The target was a SurA N-terminal domain-containing protein from an Acidobacteriota bacterium.

Target sequence: MIERLSSRLTGVGASALSRKVLPCRRRVSRMSVAVLTAAVSLGGVAHGQIIDRVMAVVNGAVITQSDVEAVVRFGLTSRPAAGTPDLVERLIDRRLTMVEVNRYSPPEPAAALVESRLSDVRLRFESRQAFERALEEVGISEEQLRGYLRDDLRMQVYLRQRFGAAYQPAESDILQYYRTHPSEFTRNGVLLNYGEAYDDARAALIVARREQQVQDWLSGLRRRADIIVPAGARAGGGL

Starting nanobody (VHH) sequence: QVQLQESGGGLVQAGGSLRLSCAASGNISNFYRMGWYRQAPGKEREFVAAILWTGSTEYADSVKGRFTISRDNAKNTVYLQMNSLKPEDTAVYYCASNFGLYWGQGTQVTVSS

Predicted complex (target, then binder):
Amino acid sequence: MIERLSSRLTGVGASALSRKVLPCRRRVSRMSVAVLTAAVSLGGVAHGQIIDRVMAVVNGAVITQSDVEAVVRFGLTSRPAAGTPDLVERLIDRRLTMVEVNRYSPPEPAAALVESRLSDVRLRFESRQAFERALEEVGISEEQLRGYLRDDLRMQVYLRQRFGAAYQPAESDILQYYRTHPSEFTRNGVLLNYGEAYDDARAALIVARREQQVQDWLSGLRRRADIIVPAGARAGGGL
Amino acid sequence: QVQLQESGGGLVQAGGSLRLSCAASGNISNFYRMGWYRQAPGKEREFVAAILWTGSTEYADSVKGRFTISRDNAKNTVYLQMNSLKPEDTAVYYCASNFGLYWGQGTQVTVSS
């Protein structure tokens, strides 16, 4: 599936960058974390505050622990993550995608659509107060979340234009997909015959082809990008 | 302007099944996301399921494995297949496009114990 990459809220990202963090390339940089901690230890800023942890740097732009926490807390990814390293990889891909989106400059989403998306996020909480507490706990404002969701919609416009063209798979390709993916067409231990599975196989092939195109494109973007992931962020246990 | 009309609600015994339909006046392949929401008496409206333009689906944790969202672009219709229904699934179910930019009128689902 095309994963709707959780757009890092511009305000949240800017806050992380404004902390003058960015250790140079090191696998696990306790010194980089110490530099951030030392910055927090300077005067009143250090009291009880935890410096936002650097999870990745993409072409000089920082992805923070708060960015990861926001994605989890607000359900901003459409598929379950395998853990923090998986979320960091998705946020990297989102950042790379947003560079292309900004260069392309798609039409801005209507304000009503952005507000509907924000309302949808808010409705996943038990109450308005629970939503507001979640914002405070993650350390982002509602306006920062709105910006993230606006960018998500801009990204969807771009991806739909780039990869959304109607694709009519050849009949032989549908049959081949059915034959090579029998577990997808097995119900209660019984493989559906091709006629019964045809519509499902055709739909699954279209989705799989689009996902492959997006992944091939993202791989190209990554090869051209300067990406630094501190060793703690890459290790599943370190996060 | 988009109009959405739900159907298929009703009374069902716990453990039973229902299929909801949402007919749209616009071409649903042009929407970023079509979704189902529900509101039980005395509660806020909550997300149930959605299908994106990609074909990807999303589900609330409370319905995963029991509910299936699908669409038929030729019929301009989105479906919610609800299996293994529980009394806590009792609510008015609403169809929505694009995160609730447009809403249907709702259809009542009542699950008796």

All structures and binding outcomes described here were predicted computationally, and none was measured.

## Candidate 1: Phe99Tyr

The first change, Phe99Tyr, added a hydroxyl to a ring in the binder's CDR3 (numbering is sequential along each chain). Phe99 lay against the target's helical residues Ser116, Arg117 and Asp120. With Phe99Tyr in place, the binder appeared in the predictions to outbind the starting design, and it became the running best.

Tyr99 kept the same partners. Elsewhere, the binder's Trp53 gained a backbone hydrogen bond to target Arg210, while its Asn30 lost one to target Arg160. Tyrosine plausibly preserved the aromatic packing while better suiting these polar surroundings.

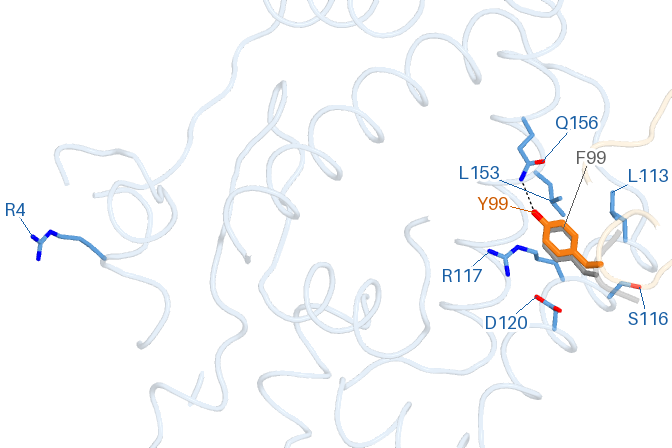
Phe99Tyr is shown near target Ser116, Arg117, Asp120 and Gln156, with the old side chain gray, the new one orange and target residues blue. Here and below, any dashes link polar atoms that lie close in one sampled model; only those that persist from model to model count as bonds in the text.

## Candidate 2: Trp53Asn

Trp53Asn put a small amide in place of a CDR2 tryptophan that rested on target Leu159, Arg160, Phe163 and Gly164 and shared a backbone hydrogen bond with Arg210. The binder bearing this change was predicted to underperform the running best by a wide margin, and Trp53 was retained. No reliable binding pose emerged, probably because asparagine could not cover the broad surface occupied by the indole.

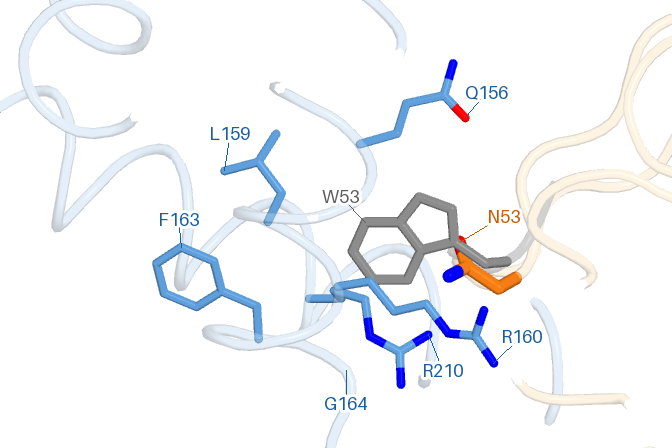
Trp53Asn is overlaid on the earlier pose beside target Leu159, Arg160, Phe163 and Arg210.

## Candidate 3: Arg33Asn

Arg33Asn removed a positive charge from CDR1. Arg33 had formed a salt bridge with target Asp120 in the starting design, but only grazed it in the running best. With Arg33Asn in place, the modelled binder fell far short of the running best and was discarded.

It could not be placed on the target with confidence. So light a contact did not explain the loss, although arginine may have offset the charge of Asp120 or supported the binder's own loops.

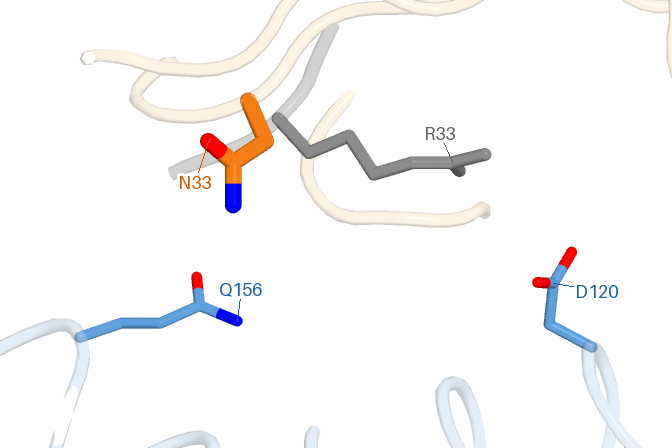
Arg33Asn is superimposed on the earlier pose near target Asp120 and Gln156.

## Candidate 4: Trp53Ser

Trp53Ser introduced a short, hydroxyl-bearing side chain where the CDR2 tryptophan met target Leu159, Arg160, Phe163, Gly164 and Arg210. In predicted binding, this variant was severely impaired, and the running best stood. The complex had no dependable arrangement. Serine and asparagine had now fared alike, suggesting that small polar groups could not stand in for a large, flat ring here.

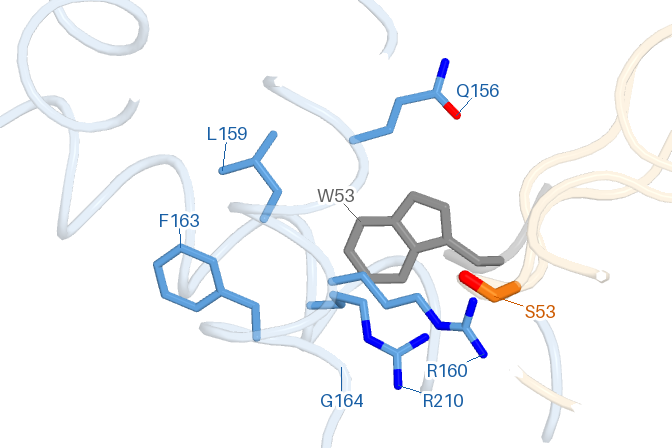
Trp53Ser is laid onto the earlier pose among target Leu159, Arg160, Phe163 and Gly164.

## Candidate 5: Tyr99Arg

Tyr99Arg exchanged the CDR3 ring lying on target Ser116, Arg117 and Asp120 for a flexible, positively charged side chain. Relative to the running best, the change seemed in the model to strongly disfavor complex formation, and it was not kept. No convincing pose was found. Arginine could in principle have paired with Asp120, but losing the ring, perhaps together with repulsion from Arg117, apparently mattered more.

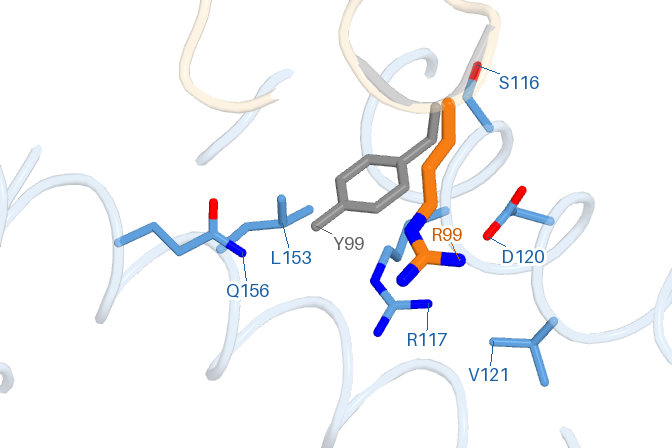
Tyr99Arg is overlaid on the earlier pose beside target Ser116, Arg117 and Asp120.

## Candidate 6: Tyr99Asp

Tyr99Asp placed the opposite charge where the binder's tyrosine met target Ser116, Arg117 and Asp120. It amounted to a large downgrade in predicted binding, so Tyr99 stayed. The binder's position was again unresolved. Since neither charge was tolerated, the likeliest shared cause was the missing aromatic surface, although aspartate may also have been repelled by Asp120.

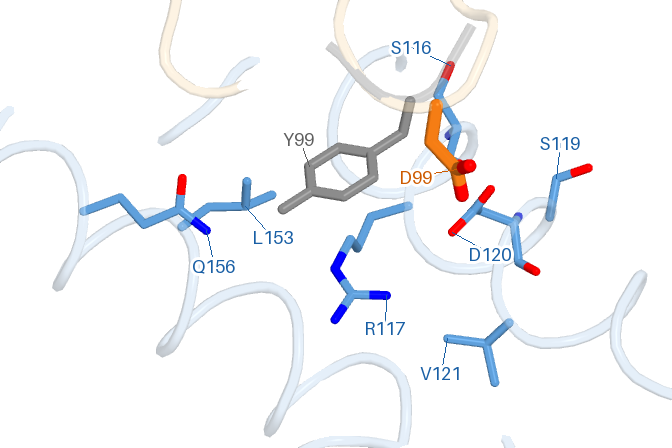
Tyr99Asp is superimposed on the earlier pose near target Ser116, Arg117, Ser119 and Asp120.

## Candidate 7: Thr54Glu

Thr54Glu added length and negative charge to a CDR2 residue that shared a backbone hydrogen bond with target Arg210. With this change in place, the binder appeared to roughly match the running best in computed binding, and Thr54 was retained.

Glu54 only brushed target Val207 and Arg210, and the binder's Trp53 lost its backbone hydrogen bond to Arg210. Attraction between glutamate and arginine may have compensated for the lost hydrogen bonding, although no salt bridge was seen.

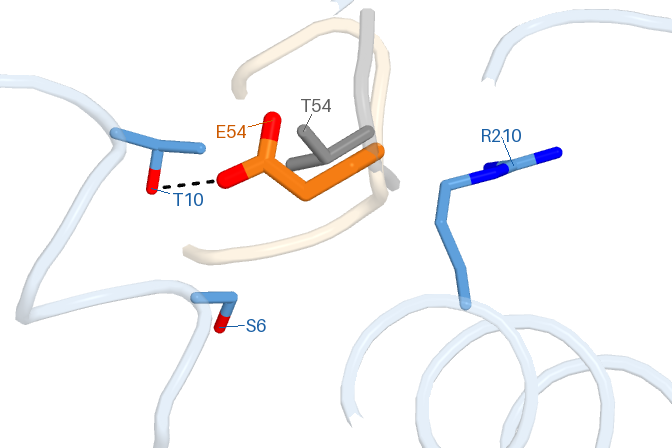
Thr54Glu is shown with target Ser6, Thr10 and Arg210.

## Candidate 8: Tyr32Phe

Tyr32Phe removed the hydroxyl from a CDR1 ring that sat against target Gln156, Val157 and Arg160. The binder bearing Tyr32Phe outperformed the running best in the predictions, and the change was carried forward alongside Phe99Tyr.

Phe32 contacted target Leu113, Leu153, Gln156 and Val157, a more hydrophobic set of neighbors. Burying a hydroxyl is costly unless it finds a hydrogen-bonding partner, so the plain ring probably settled more readily among the leucines and valine.

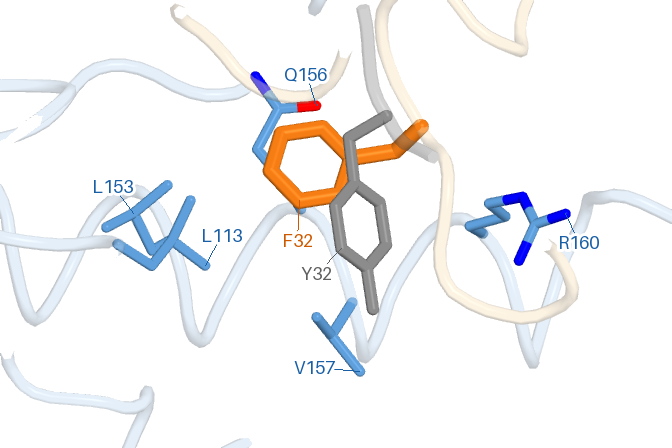
Tyr32Phe is shown among target Leu113, Leu153, Gln156, Val157 and Arg160.

## Candidate 9: Asn98Asp

Asn98Asp turned a CDR3 amide into a carboxylate of nearly the same shape. Asn98 had made only glancing contact with target Leu113 and Ser116. With Asn98Asp in place, the binder was predicted to outperform the running best, which it replaced.

Asp98 rested against Leu113 and formed a backbone hydrogen bond with Ser116. No salt bridge appeared, so the gain more likely reflected closer seating of the loop on the target helix than direct charge pairing.

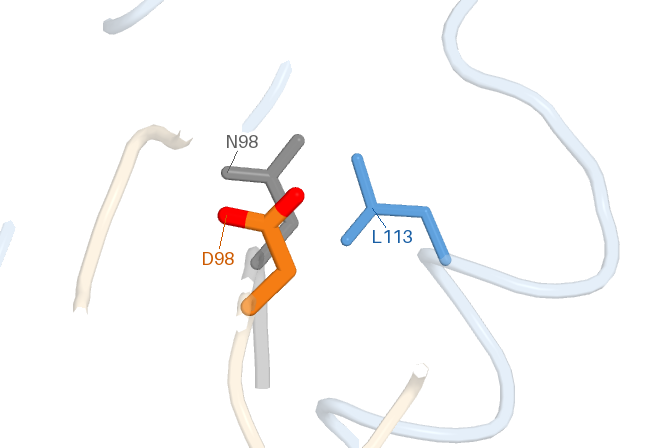
Asn98Asp is shown beside target Leu113.

## Candidate 10: Leu101Gly

Leu101Gly removed the CDR3 side chain that leaned on target Ala112. Predicted binding was greatly impaired in this variant, and the leucine was kept. The model gave no trustworthy pose. Glycine both eliminates a hydrophobic contact and frees the backbone, and either effect could have unsettled the loop carrying Asp98 and Tyr99.

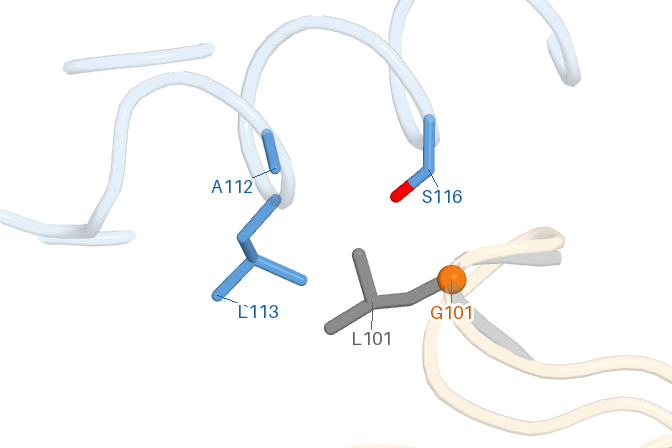
Leu101Gly is laid onto the earlier pose near target Ala112, Leu113 and Ser116.

## Candidate 11: Tyr99Leu

Tyr99Leu substituted a branched aliphatic side chain for the CDR3 tyrosine, which by now hydrogen-bonded to target Gln156 as well as lying on Ser116, Arg117 and Asp120. Relative to the running best, the change was computed to disfavor complex formation heavily, and it was dropped.

No contacts could be assigned with confidence. Hydrophobicity alone was apparently insufficient, since leucine offered neither a flat aromatic face nor a hydroxyl for Gln156.

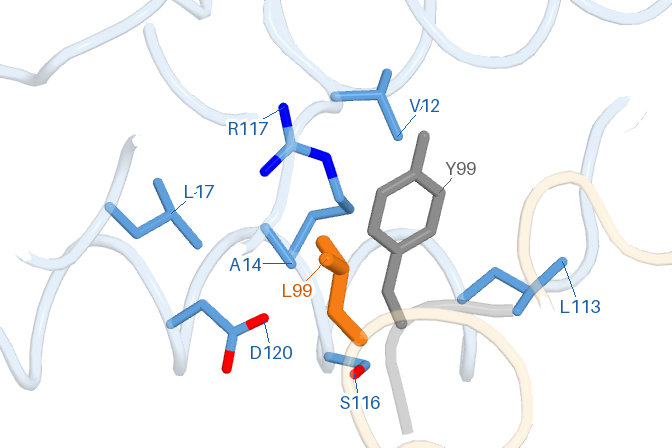
Tyr99Leu is shown with target Leu113, Ser116, Arg117 and Asp120.

## Candidate 12: Tyr99Arg

Tyr99Arg recurred, this time in a binder carrying Phe32 and Asp98, where the tyrosine engaged target Ser116, Arg117, Asp120 and Gln156. The change was a steep downgrade to modelled binding and was set aside. As before, no settled pose emerged, which suggested that the gains at positions 32 and 98 had not made the ring dispensable.

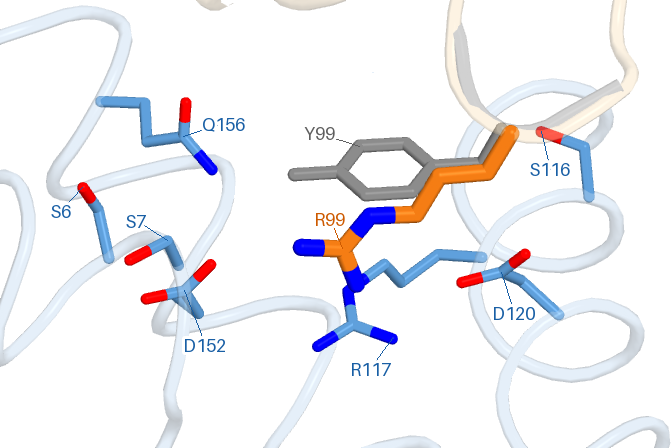
Tyr99Arg is overlaid on the earlier pose near target Arg117, Asp120, Asp152 and Gln156.

## Candidate 13: Phe31His

Phe31His placed a smaller, more polar ring at a CDR1 position that scarcely reached target Arg160. With Phe31His in place, the binder appeared about equal to the running best in the predictions, and the change was not adopted. His31 made the same marginal contact, so this position probably contributed little to the interface with either ring.

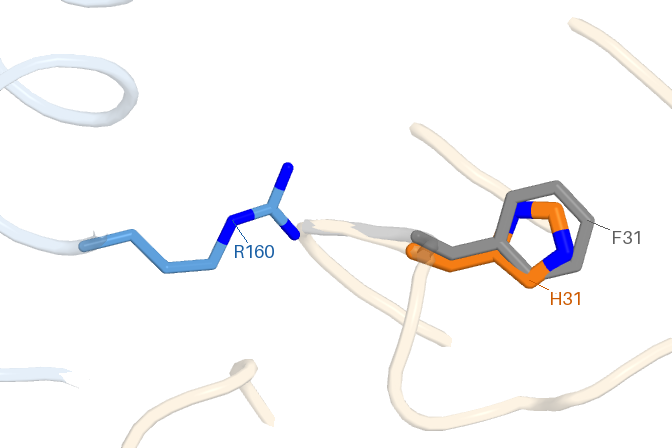
Phe31His is shown beside target Arg160.

## Candidate 14: Glu58Arg

Glu58Arg reversed a charge in CDR2. Glu58 had touched target Ser78 and formed a salt bridge with Arg124 in the starting design, but had no consistent partner in the running best. The binder bearing Glu58Arg markedly underperformed the running best in the predictions and was rejected.

Its placement was uncertain, and direct contacts did not account for the result. One possibility was longer-range repulsion from a target surface rich in arginine.

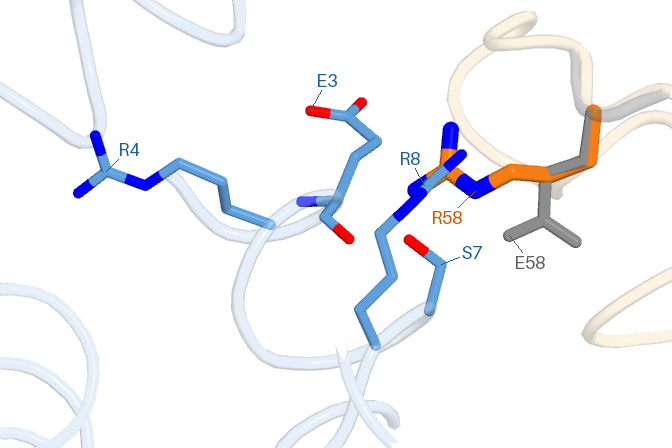
Glu58Arg is superimposed on the earlier pose with target Glu3, Arg4, Ser7 and Arg8.

## Candidate 15: Thr54Lys

Thr54Lys brought a positive charge to the CDR2 position where threonine lay against target Arg210 and shared a backbone hydrogen bond with it. With Thr54Lys in place, the binder was expected to bind far less well than the running best, so threonine remained.

No credible pose was obtained. Because glutamate, also a long side chain, had been tolerated here in an earlier background, repulsion between lysine and Arg210 was a likelier explanation than size.

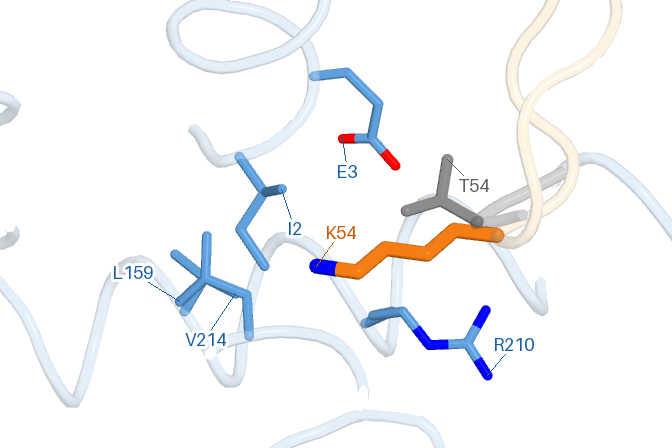
Thr54Lys is laid onto the earlier pose near target Leu159, Arg210 and Val214.

## Candidate 16: Ser29Asn

Ser29Asn exchanged a hydroxyl for an amide at a CDR1 position in faint contact with target Arg160. In predicted binding, the variant was essentially unchanged, and Ser29 was retained. Asn29 did form a backbone hydrogen bond with Arg160, but a bond at the edge of an interface may merely replace one made with water.

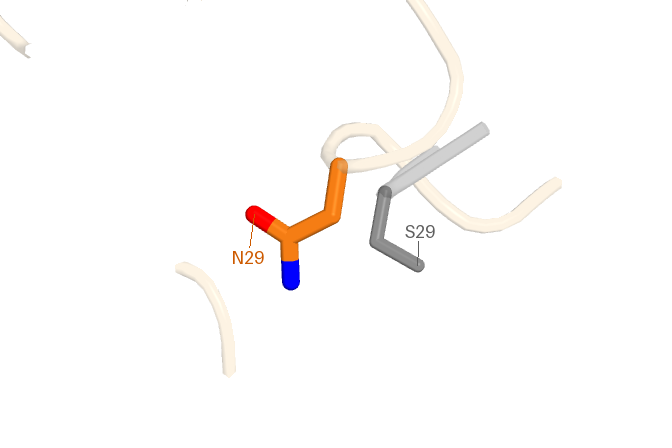
Ser29Asn is shown with no target residue close enough to be drawn.

## Candidate 17: Ser56Pro

Ser56Pro introduced a cyclic residue into CDR2, where serine lightly touched target Val207. Relative to the running best, the change seemed to disfavor the modelled complex sharply, and it was not carried forward.

The binder shifted on the target, Pro56 had no persistent contact, and the binder's Thr54 no longer rested on target Arg210. Proline restricts the backbone and lacks an amide hydrogen, so it may have distorted the loop that presented Trp53 and Thr54.

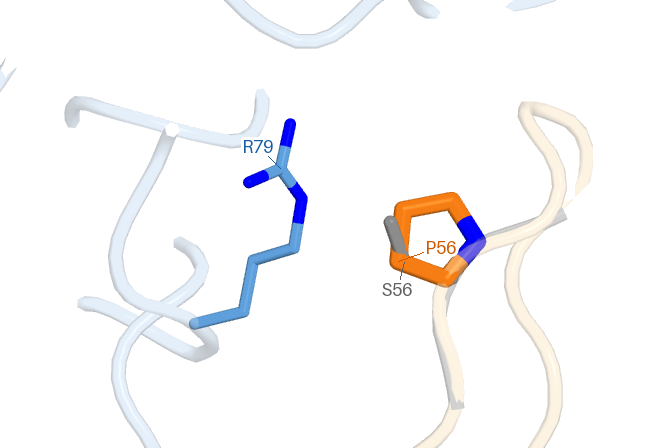
Ser56Pro is shown near target Arg79, with the old binder laid onto the new pose.

## The final design and the target's preferences

The best design overall was candidate 9, which combined Phe99Tyr, Tyr32Phe and Asn98Asp. It was predicted to bind far better than the starting nanobody, and its interface was modelled with confidence.

Final sequence: QVQLQESGGGLVQAGGSLRLSCAASGNISNFFRMGWYRQAPGKEREFVAAILWTGSTEYADSVKGRFTISRDNAKNTVYLQMNSLKPEDTAVYYCASDYGLYWGQGTQVTVSS

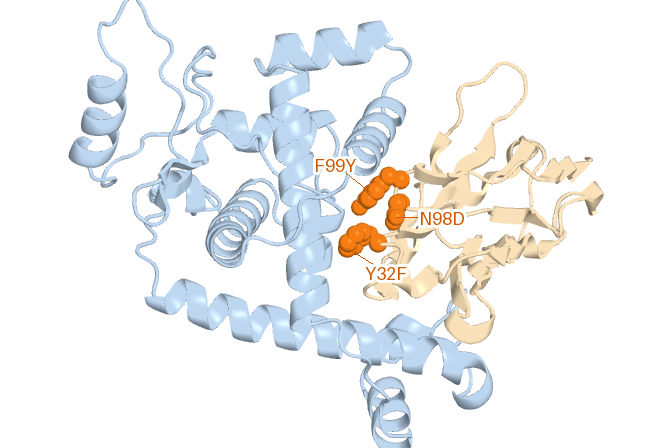
The whole final complex is shown with the target pale blue, the binder pale orange and the side chains changed by Tyr32Phe, Asn98Asp and Phe99Tyr as orange spheres.

The predictions favored a binder that met this largely helical site with three aromatic side chains, each matched to its surroundings. Position 32 was best served by a nonpolar ring against target Leu113, Gln156 and Val157, and position 53 by a broad indole across target Leu159, Arg160 and Arg210. Position 99 favored tyrosine, which lay along target Ser116, Arg117 and Asp120 and hydrogen-bonded to Gln156. The same hydroxyl was thus an asset at one position and a liability at another.

Around these rings, the predictions favored the binder's Asp98 against target Leu113 and Ser116, its Leu101 on target Ala112, and threonine or glutamate at position 54 near target Arg210. The binder's Asn30 and framework Tyr37 hydrogen-bonded to target Arg160 and Asp120, respectively, although neither was varied. The changes to avoid were replacing the ring at 53 or 99, adding positive charge at 54 or 58, and introducing glycine at 101 or proline at 56. Arg33 was also worth keeping: as at positions 56 and 58, sparse contact with the target did not mean that a residue could be freely replaced.